Q: What is the target?

A: A MarR family transcriptional regulator from Pseudanabaena, possibly just one domain of it. The site is mostly helical, mixing hydrophobic side chains with polar and charged ones. The structures here are models, so every effect on binding is a prediction, not a measurement.

Q: The target sequence is: MDTSPTANSSLSSSIGSSIGSSIASSRISHHICANRILDVVPAVMRCIHAEVRQQKSTCLTIPQLRSLDFLKTNAGVSLAELADYLGISSASASTMIERLVQKELVTRTVDPNLKRQVILNLTASGEEHLQQVLQETSDRLADKLEQITLEQILQLINGLGELHQIFMGCGVDPRVVSPIRRISSR

The starting binder, a nanobody numbered sequentially along its chain, is: EVQLQASGGGLVQAGGSLRLSCAASGSTIGIFEMAWYRQSPGKERELVAKSVWTRITYADSVKGRFTISNDAAKNTVDLQMNSLKPEDTAVYYCNAKQGGFFTGGGTSKEVWGQGTQVTVSS

Structure prediction before any mutation:
Amino acid sequence: MDTSPTANSSLSSSIGSSIGSSIASSRISHHICANRILDVVPAVMRCIHAEVRQQKSTCLTIPQLRSLDFLKTNAGVSLAELADYLGISSASASTMIERLVQKELVTRTVDPNLKRQVILNLTASGEEHLQQVLQETSDRLADKLEQITLEQILQLINGLGELHQIFMGCGVDPRVVSPIRRISSR
Amino acid sequence: EVQLQASGGGLVQAGGSLRLSCAASGSTIGIFEMAWYRQSPGKERELVAKSVWTRITYADSVKGRFTISNDAAKNTVDLQMNSLKPEDTAVYYCNAKQGGFFTGGGTSKEVWGQGTQVTVSS
């Protein structure tokens, strides 16, 4: 019983003796896709970071932009939470945040009811700054995508949607705040 | 900040049609899901339709009658409601989920629009 699968050989309807054999065949396609992800995603990220650095090399660094971005989705973040997210010491996070406060991109307050924790929030100016960087980056990526056809773009969008669905939340820093922990971001 | 403005509700006879529109404004980069929910008096708010990029999901009660569509140039998501029934009467809410650019979906926040009343008379 042979189905002549397509060149992809992605499916097996073999009735033979072993379900394990069908599972093994299916895994070849999964490993091919995984290797493509390992090859491509780091290159895409490298290009994104390079574009961001070129447009804002004297204004904001990547860690500063990551901080604004984290605060955009997590209101009322403590300095310790931000430091954990960035993978840096609290002292380094404090120094970086001081500069962002001086630029009026972040507010820093002390909540006496929360053990005098330093509470960080994104300002309207900080959000506007972040939005501008992201828009310019998006524009540069769109320029590169002019190299392919509309049909290829639509296929790419669909494939990215599959990746998003599979990997959303995966590889999250243990200290990256889940939506539940940030419900109080009133 | 993202703000969602819902519009297009109203009164319609059973069997009629309405089109709801939700416009997102402000800092919209990172929105990965837009959805319509509805709530009848005394009931819990329920999902009607959602769009996660190009993936669309409908509640069973509206399949074949409602269509969700996006216009990325206008940052809008529309809900075309056909063959309306009295049980579709509710306040309809637009909802969006926005992730961080650098978090890869590890964090996100939900944004709700104001509701718009849809009333279907028999």

How do they meet?

A: The binder's CDR1 lies against target Glu127, Gln131, Leu134 and Met168. CDR2 packs Trp53 against target Leu160, Gly161 and His164, and pairs Arg55 with target Glu162. CDR3 sets Phe101 and Phe102 around target Asp69. Each step edits the parent sequence, the best binder so far.

Q: Does Ile29Trp, in CDR1, sacrifice predicted binding strength?

A: No, predicted strength improves. Isoleucine packs against target Gln131, Leu134 and Gln135. Tryptophan keeps Leu134 and adds a backbone hydrogen bond to target Lys72, so the larger ring may seat the loop better. The edit is kept.

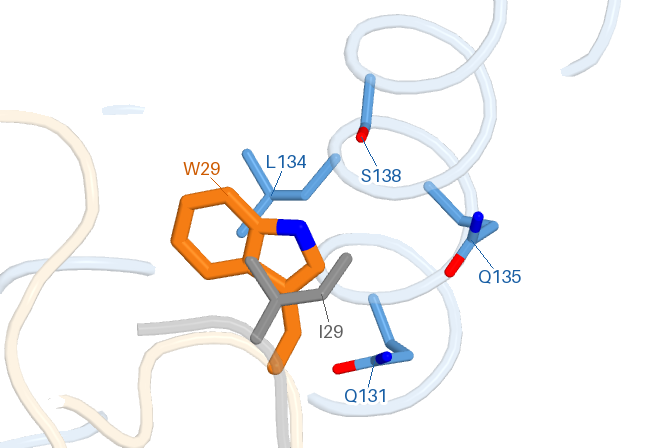
Ile29Trp near target Gln131, Leu134 and Gln135, with the old side chain gray, the new one orange and target residues blue. In every panel, a dashed line is a polar contact in that particular model; the discussion ignores those that don't recur across predictions.

Q: Is it true that Phe102Trp with Thr107Ser, both in CDR3, would leave modelled binding unaffected?

A: No, modelled binding would rise. Tryptophan retains phenylalanine's contacts with target Leu65, Arg66 and Asp69, reaches Ile62, and hydrogen-bonds to His49, using a ring NH that phenylalanine lacks. Ser107 keeps threonine's hydrogen bond to target Thr73 and adds one to Asn74. Either edit could be responsible, and both are kept.

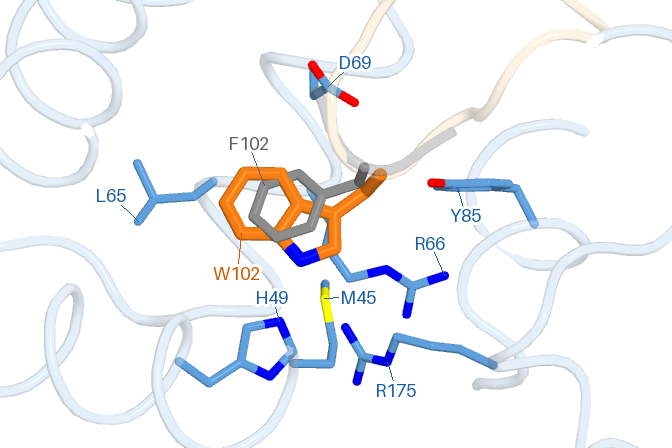
Phe102Trp with target His49, Leu65, Arg66 and Asp69.

Q: Will the target be bound less tightly after Gly106Thr, in CDR3?

A: No, about equally tightly in the prediction. Glycine only grazes target Met168, while threonine rests against Gly169, Cys170 and Gly171. The added contact brings no evident benefit, and the parent sequence stands.

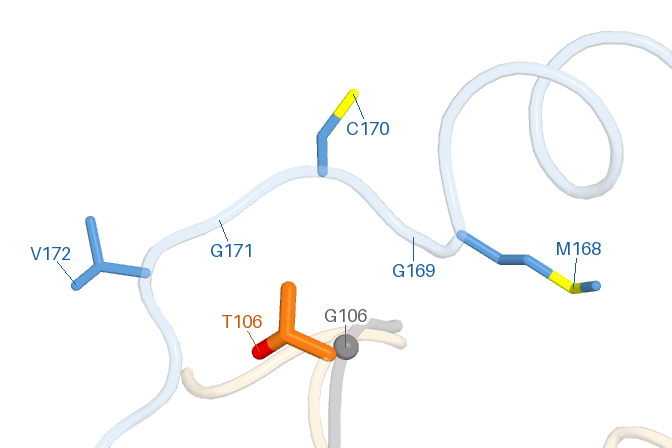
Gly106Thr beside target Met168, Gly169, Cys170 and Gly171.

Q: Which direction does predicted affinity move with Trp53Phe in CDR2 plus Phe101Pro in CDR3?

A: Downward. Phe53 touches the same target residues as tryptophan. Pro101 keeps target Leu134 but loses Met45, Ile48 and the backbone hydrogen bond to Asp69. Proline has no backbone NH to donate, making it the likelier cause, though the edits are not separated. Neither is kept.

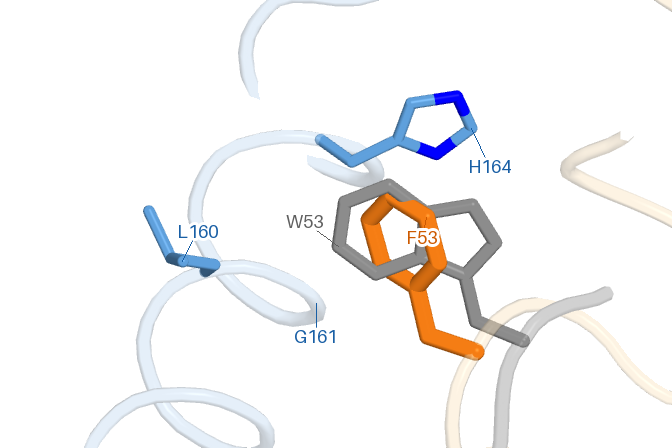
Trp53Phe against target Leu160, Gly161 and His164.

Q: Up, down, or flat: computed binding after Phe101Leu?

A: Up. Leucine gives up target Met45 but holds Ile48, Leu134 and the bond to Asp69. Elsewhere, binder Gly99 gains a backbone hydrogen bond to target Lys72, and binder Lys109 a salt bridge to target Glu127. A smaller hydrophobic side chain may let CDR3 settle more closely. Leu101 joins the parent sequence.

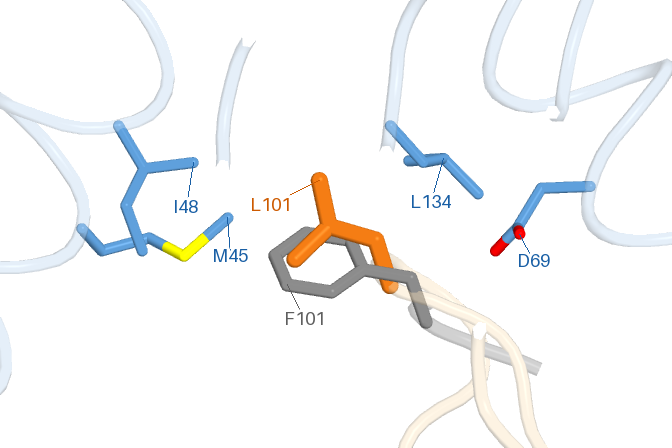
Phe101Leu among target Met45, Ile48, Asp69 and Leu134.

Q: Does Gly100Glu, in CDR3, cost binding strength?

A: Yes, predicted strength falls sharply. Glycine sits at the edge of contact with target Asp69, Lys72 and Thr73; with glutamate, no reliable bound arrangement emerges. There may be no room for a side chain, or the loop may need glycine's flexibility. Gly100 stays.

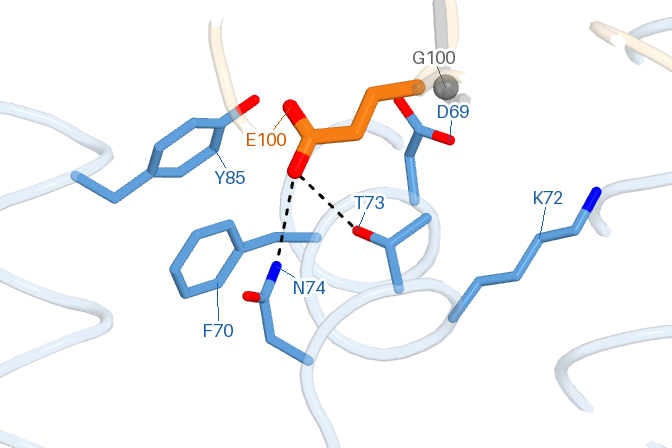
Gly100Glu near target Asp69, Lys72 and Thr73.

Q: Is it true that Glu33Ile, in CDR1, would leave binding unaffected?

A: Yes, predicted binding is essentially unaffected. Neither residue makes a lasting contact with the target, which probably explains why removing the charge matters so little. The edit is not adopted.

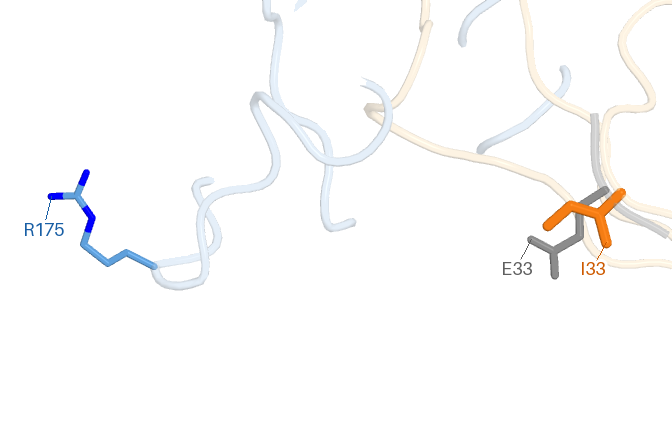
Glu33Ile shown with target Arg175.

Q: Will the target be held less tightly after Gly99Thr, in CDR3?

A: No, the modelled hold is about the same. Both residues bond to target Lys72 through the backbone, an interaction that needs no particular side chain. Binder Phe32 loses contact with target His164 at no apparent cost. The parent sequence is unchanged.

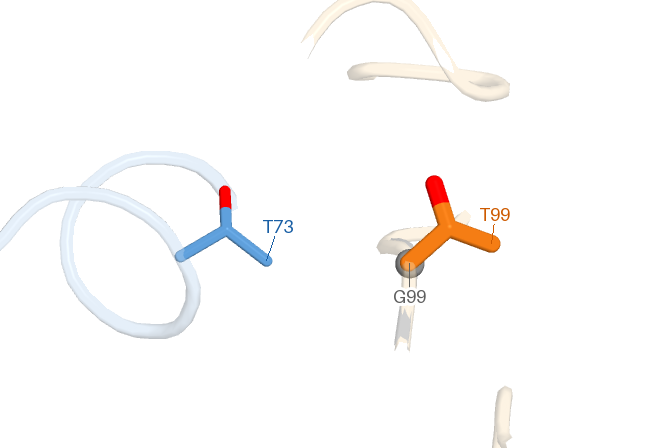
Gly99Thr beside target Thr73.

Q: Which way does affinity move with Gln98Lys, in CDR3?

A: Steeply downward, by prediction. Glutamine packs against target Lys72. Lysine does too, and forms a salt bridge with target Glu127, but it puts two positive charges together. Binder Thr28 and Trp29 also lose backbone hydrogen bonds to target Gln131 and Lys72, respectively. Repulsion and a disturbed CDR1 plausibly outweigh the new bridge, so Gln98 stays.

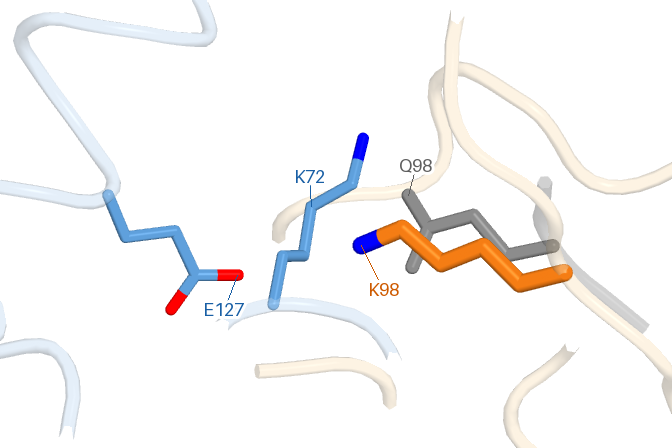
Gln98Lys with target Lys72 and Glu127.

Q: Up, down, or flat: expected binding after Ser27Ile in CDR1 with Leu101Ser?

A: Far down. In the parent sequence, Ser27 lies against target Glu127 and Gln131, and Leu101 against Ile48 and Leu134. The variant has no dependable placement on the target. Losing hydrophobic packing at 101 could explain that, as could crowding polar neighbours at 27. Both edits are dropped.

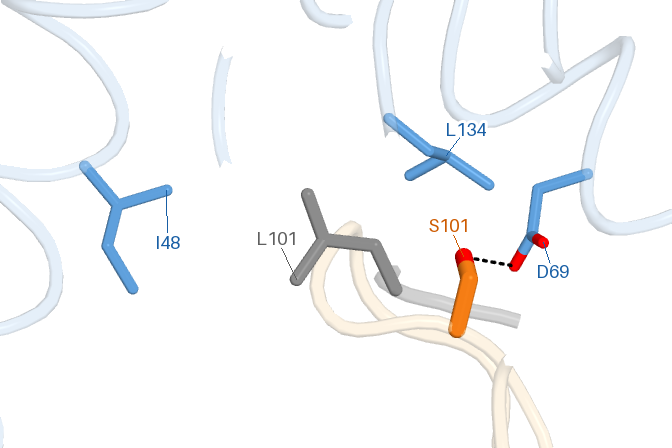
Leu101Ser near target Ile48, Asp69 and Leu134.

Q: Do Trp29His and Trp102Phe together sacrifice binding strength?

A: Yes, a great deal of predicted strength. His29 still touches target Leu134 but lacks the backbone bonds to Lys72 and Gln131. Phe102 loses target Met45, His49 and Tyr85. Smaller rings seem to support these contacts less well, though the blame cannot be divided. Both tryptophans stay.

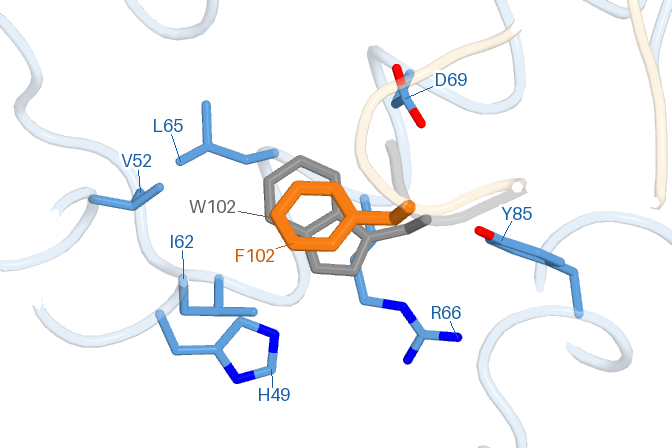
Trp102Phe among target His49, Ile62, Leu65, Arg66, Asp69 and Tyr85.

Q: Is it true that Gly100Ala would leave binding unaffected?

A: No, predicted binding would drop severely. Glycine's faint contact with target Asp69, Lys72 and Thr73 again gives way to an uncertain complex. Since even a methyl group does this, space or backbone shape is a likelier explanation than charge. Glycine is retained.

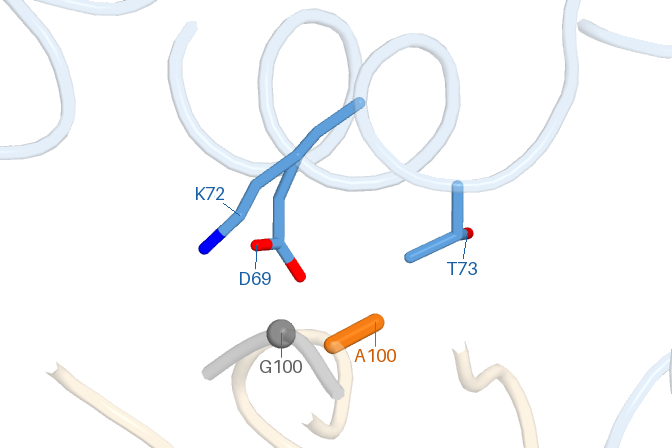
Gly100Ala near target Asp69, Lys72 and Thr73.

Q: Will the target be bound less tightly after Thr103Ile, in CDR3?

A: Yes, much less tightly in the model. Isoleucine preserves threonine's backbone bond to target Asp69 and packing on Phe70, and adds Thr73 and Tyr85. But binder Thr28, Gly99 and Ser107 lose hydrogen bonds to target Gln131, Lys72 and Thr73, respectively. The extra bulk may displace the loops, and Thr103 stays.

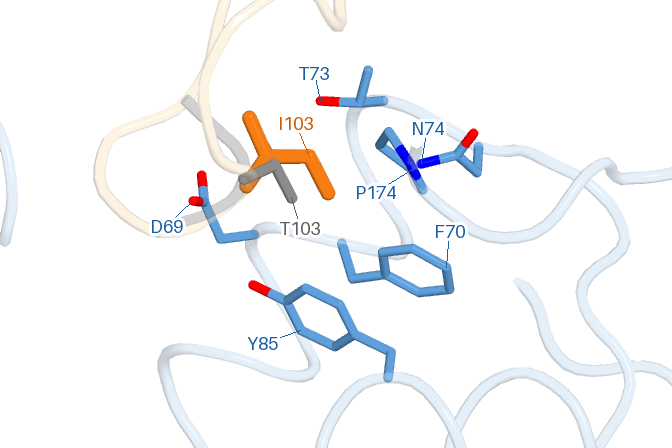
Thr103Ile with target Asp69, Phe70, Thr73 and Tyr85.

Q: Which direction does computed affinity move with Phe32Ala, in CDR1?

A: Downward. Phenylalanine packs against target His164 and Met168, whereas alanine makes no steady contact, presumably being too short. Binder Lys109 also slips off target Thr73. The parent sequence keeps its ring.

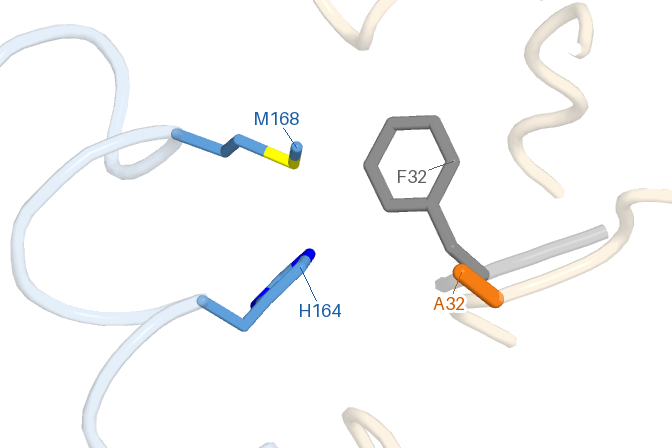
Phe32Ala facing target His164 and Met168.

Q: Up, down, or flat: predicted binding after Ser107Asp?

A: Down. Serine hydrogen-bonds to target Thr73 and Asn74; aspartate keeps only Asn74. The bonds from binder Thr28, Gly99 and Lys109 to the target also disappear. Serine and threonine both reach Thr73, suggesting that this spot suits a hydroxyl better than a carboxylate. Ser107 stays.

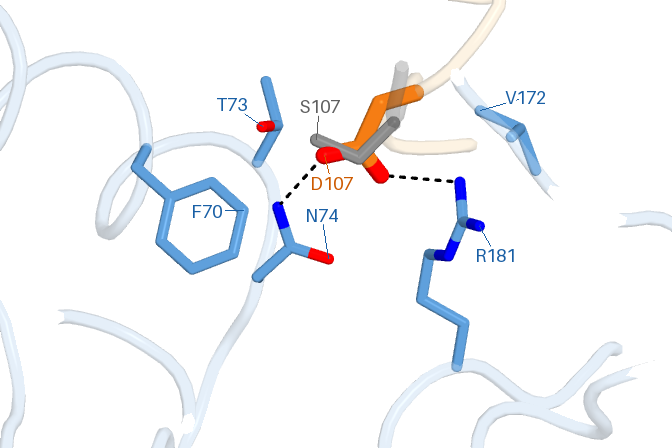
Ser107Asp beside target Thr73 and Asn74.

Q: Which design is best overall?

A: The one carrying Ile29Trp, Phe101Leu, Phe102Trp and Thr107Ser. It is predicted to bind far better than the starting nanobody, with a confidently modelled interface.

Its sequence is: EVQLQASGGGLVQAGGSLRLSCAASGSTWGIFEMAWYRQSPGKERELVAKSVWTRITYADSVKGRFTISNDAAKNTVDLQMNSLKPEDTAVYYCNAKQGGLWTGGGSSKEVWGQGTQVTVSS

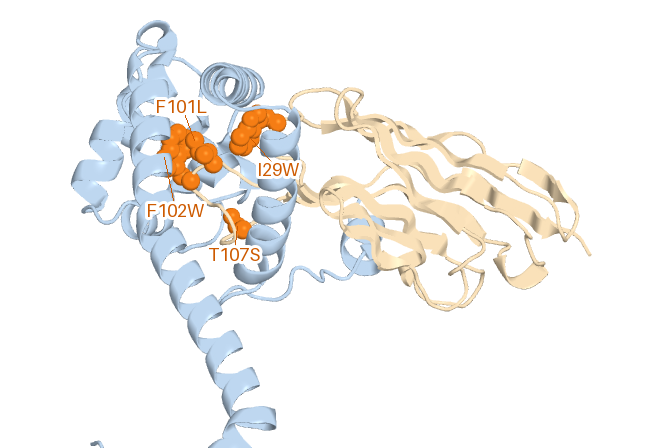
The whole final complex, with the target pale blue, the binder pale orange and side chains that differ from the start as orange spheres.

Q: What does this target want from a binder?

A: The predictions favor hydrophobic anchors supported by backbone hydrogen bonds. In CDR3, that means leucine at 101 against target Ile48 and Leu134, and tryptophan at 102 reaching target His49 and Ile62, with binder residues 101 to 103 bonding to target Asp69. In CDR1, they favor tryptophan at 29 on target Leu134 and phenylalanine at 32 on target His164 and Met168. Binder Trp53 and the salt bridges from Arg55 and Lys109 round out the interface, though none is tested alone.

Around the anchors, the models prefer glycine at binder position 100, neutral glutamine at 98, and small hydroxyl side chains at 103 and 107. Positions 33, 99 and 106 tolerate the edits tried without gaining from them. The predictions argue against a side chain at 100, a positive charge at 98 beside target Lys72, added hydrophobic bulk at 103, an acid at 107, and stripping away the anchors. A new local contact is worth little if it costs hydrogen bonds across the rest of the interface.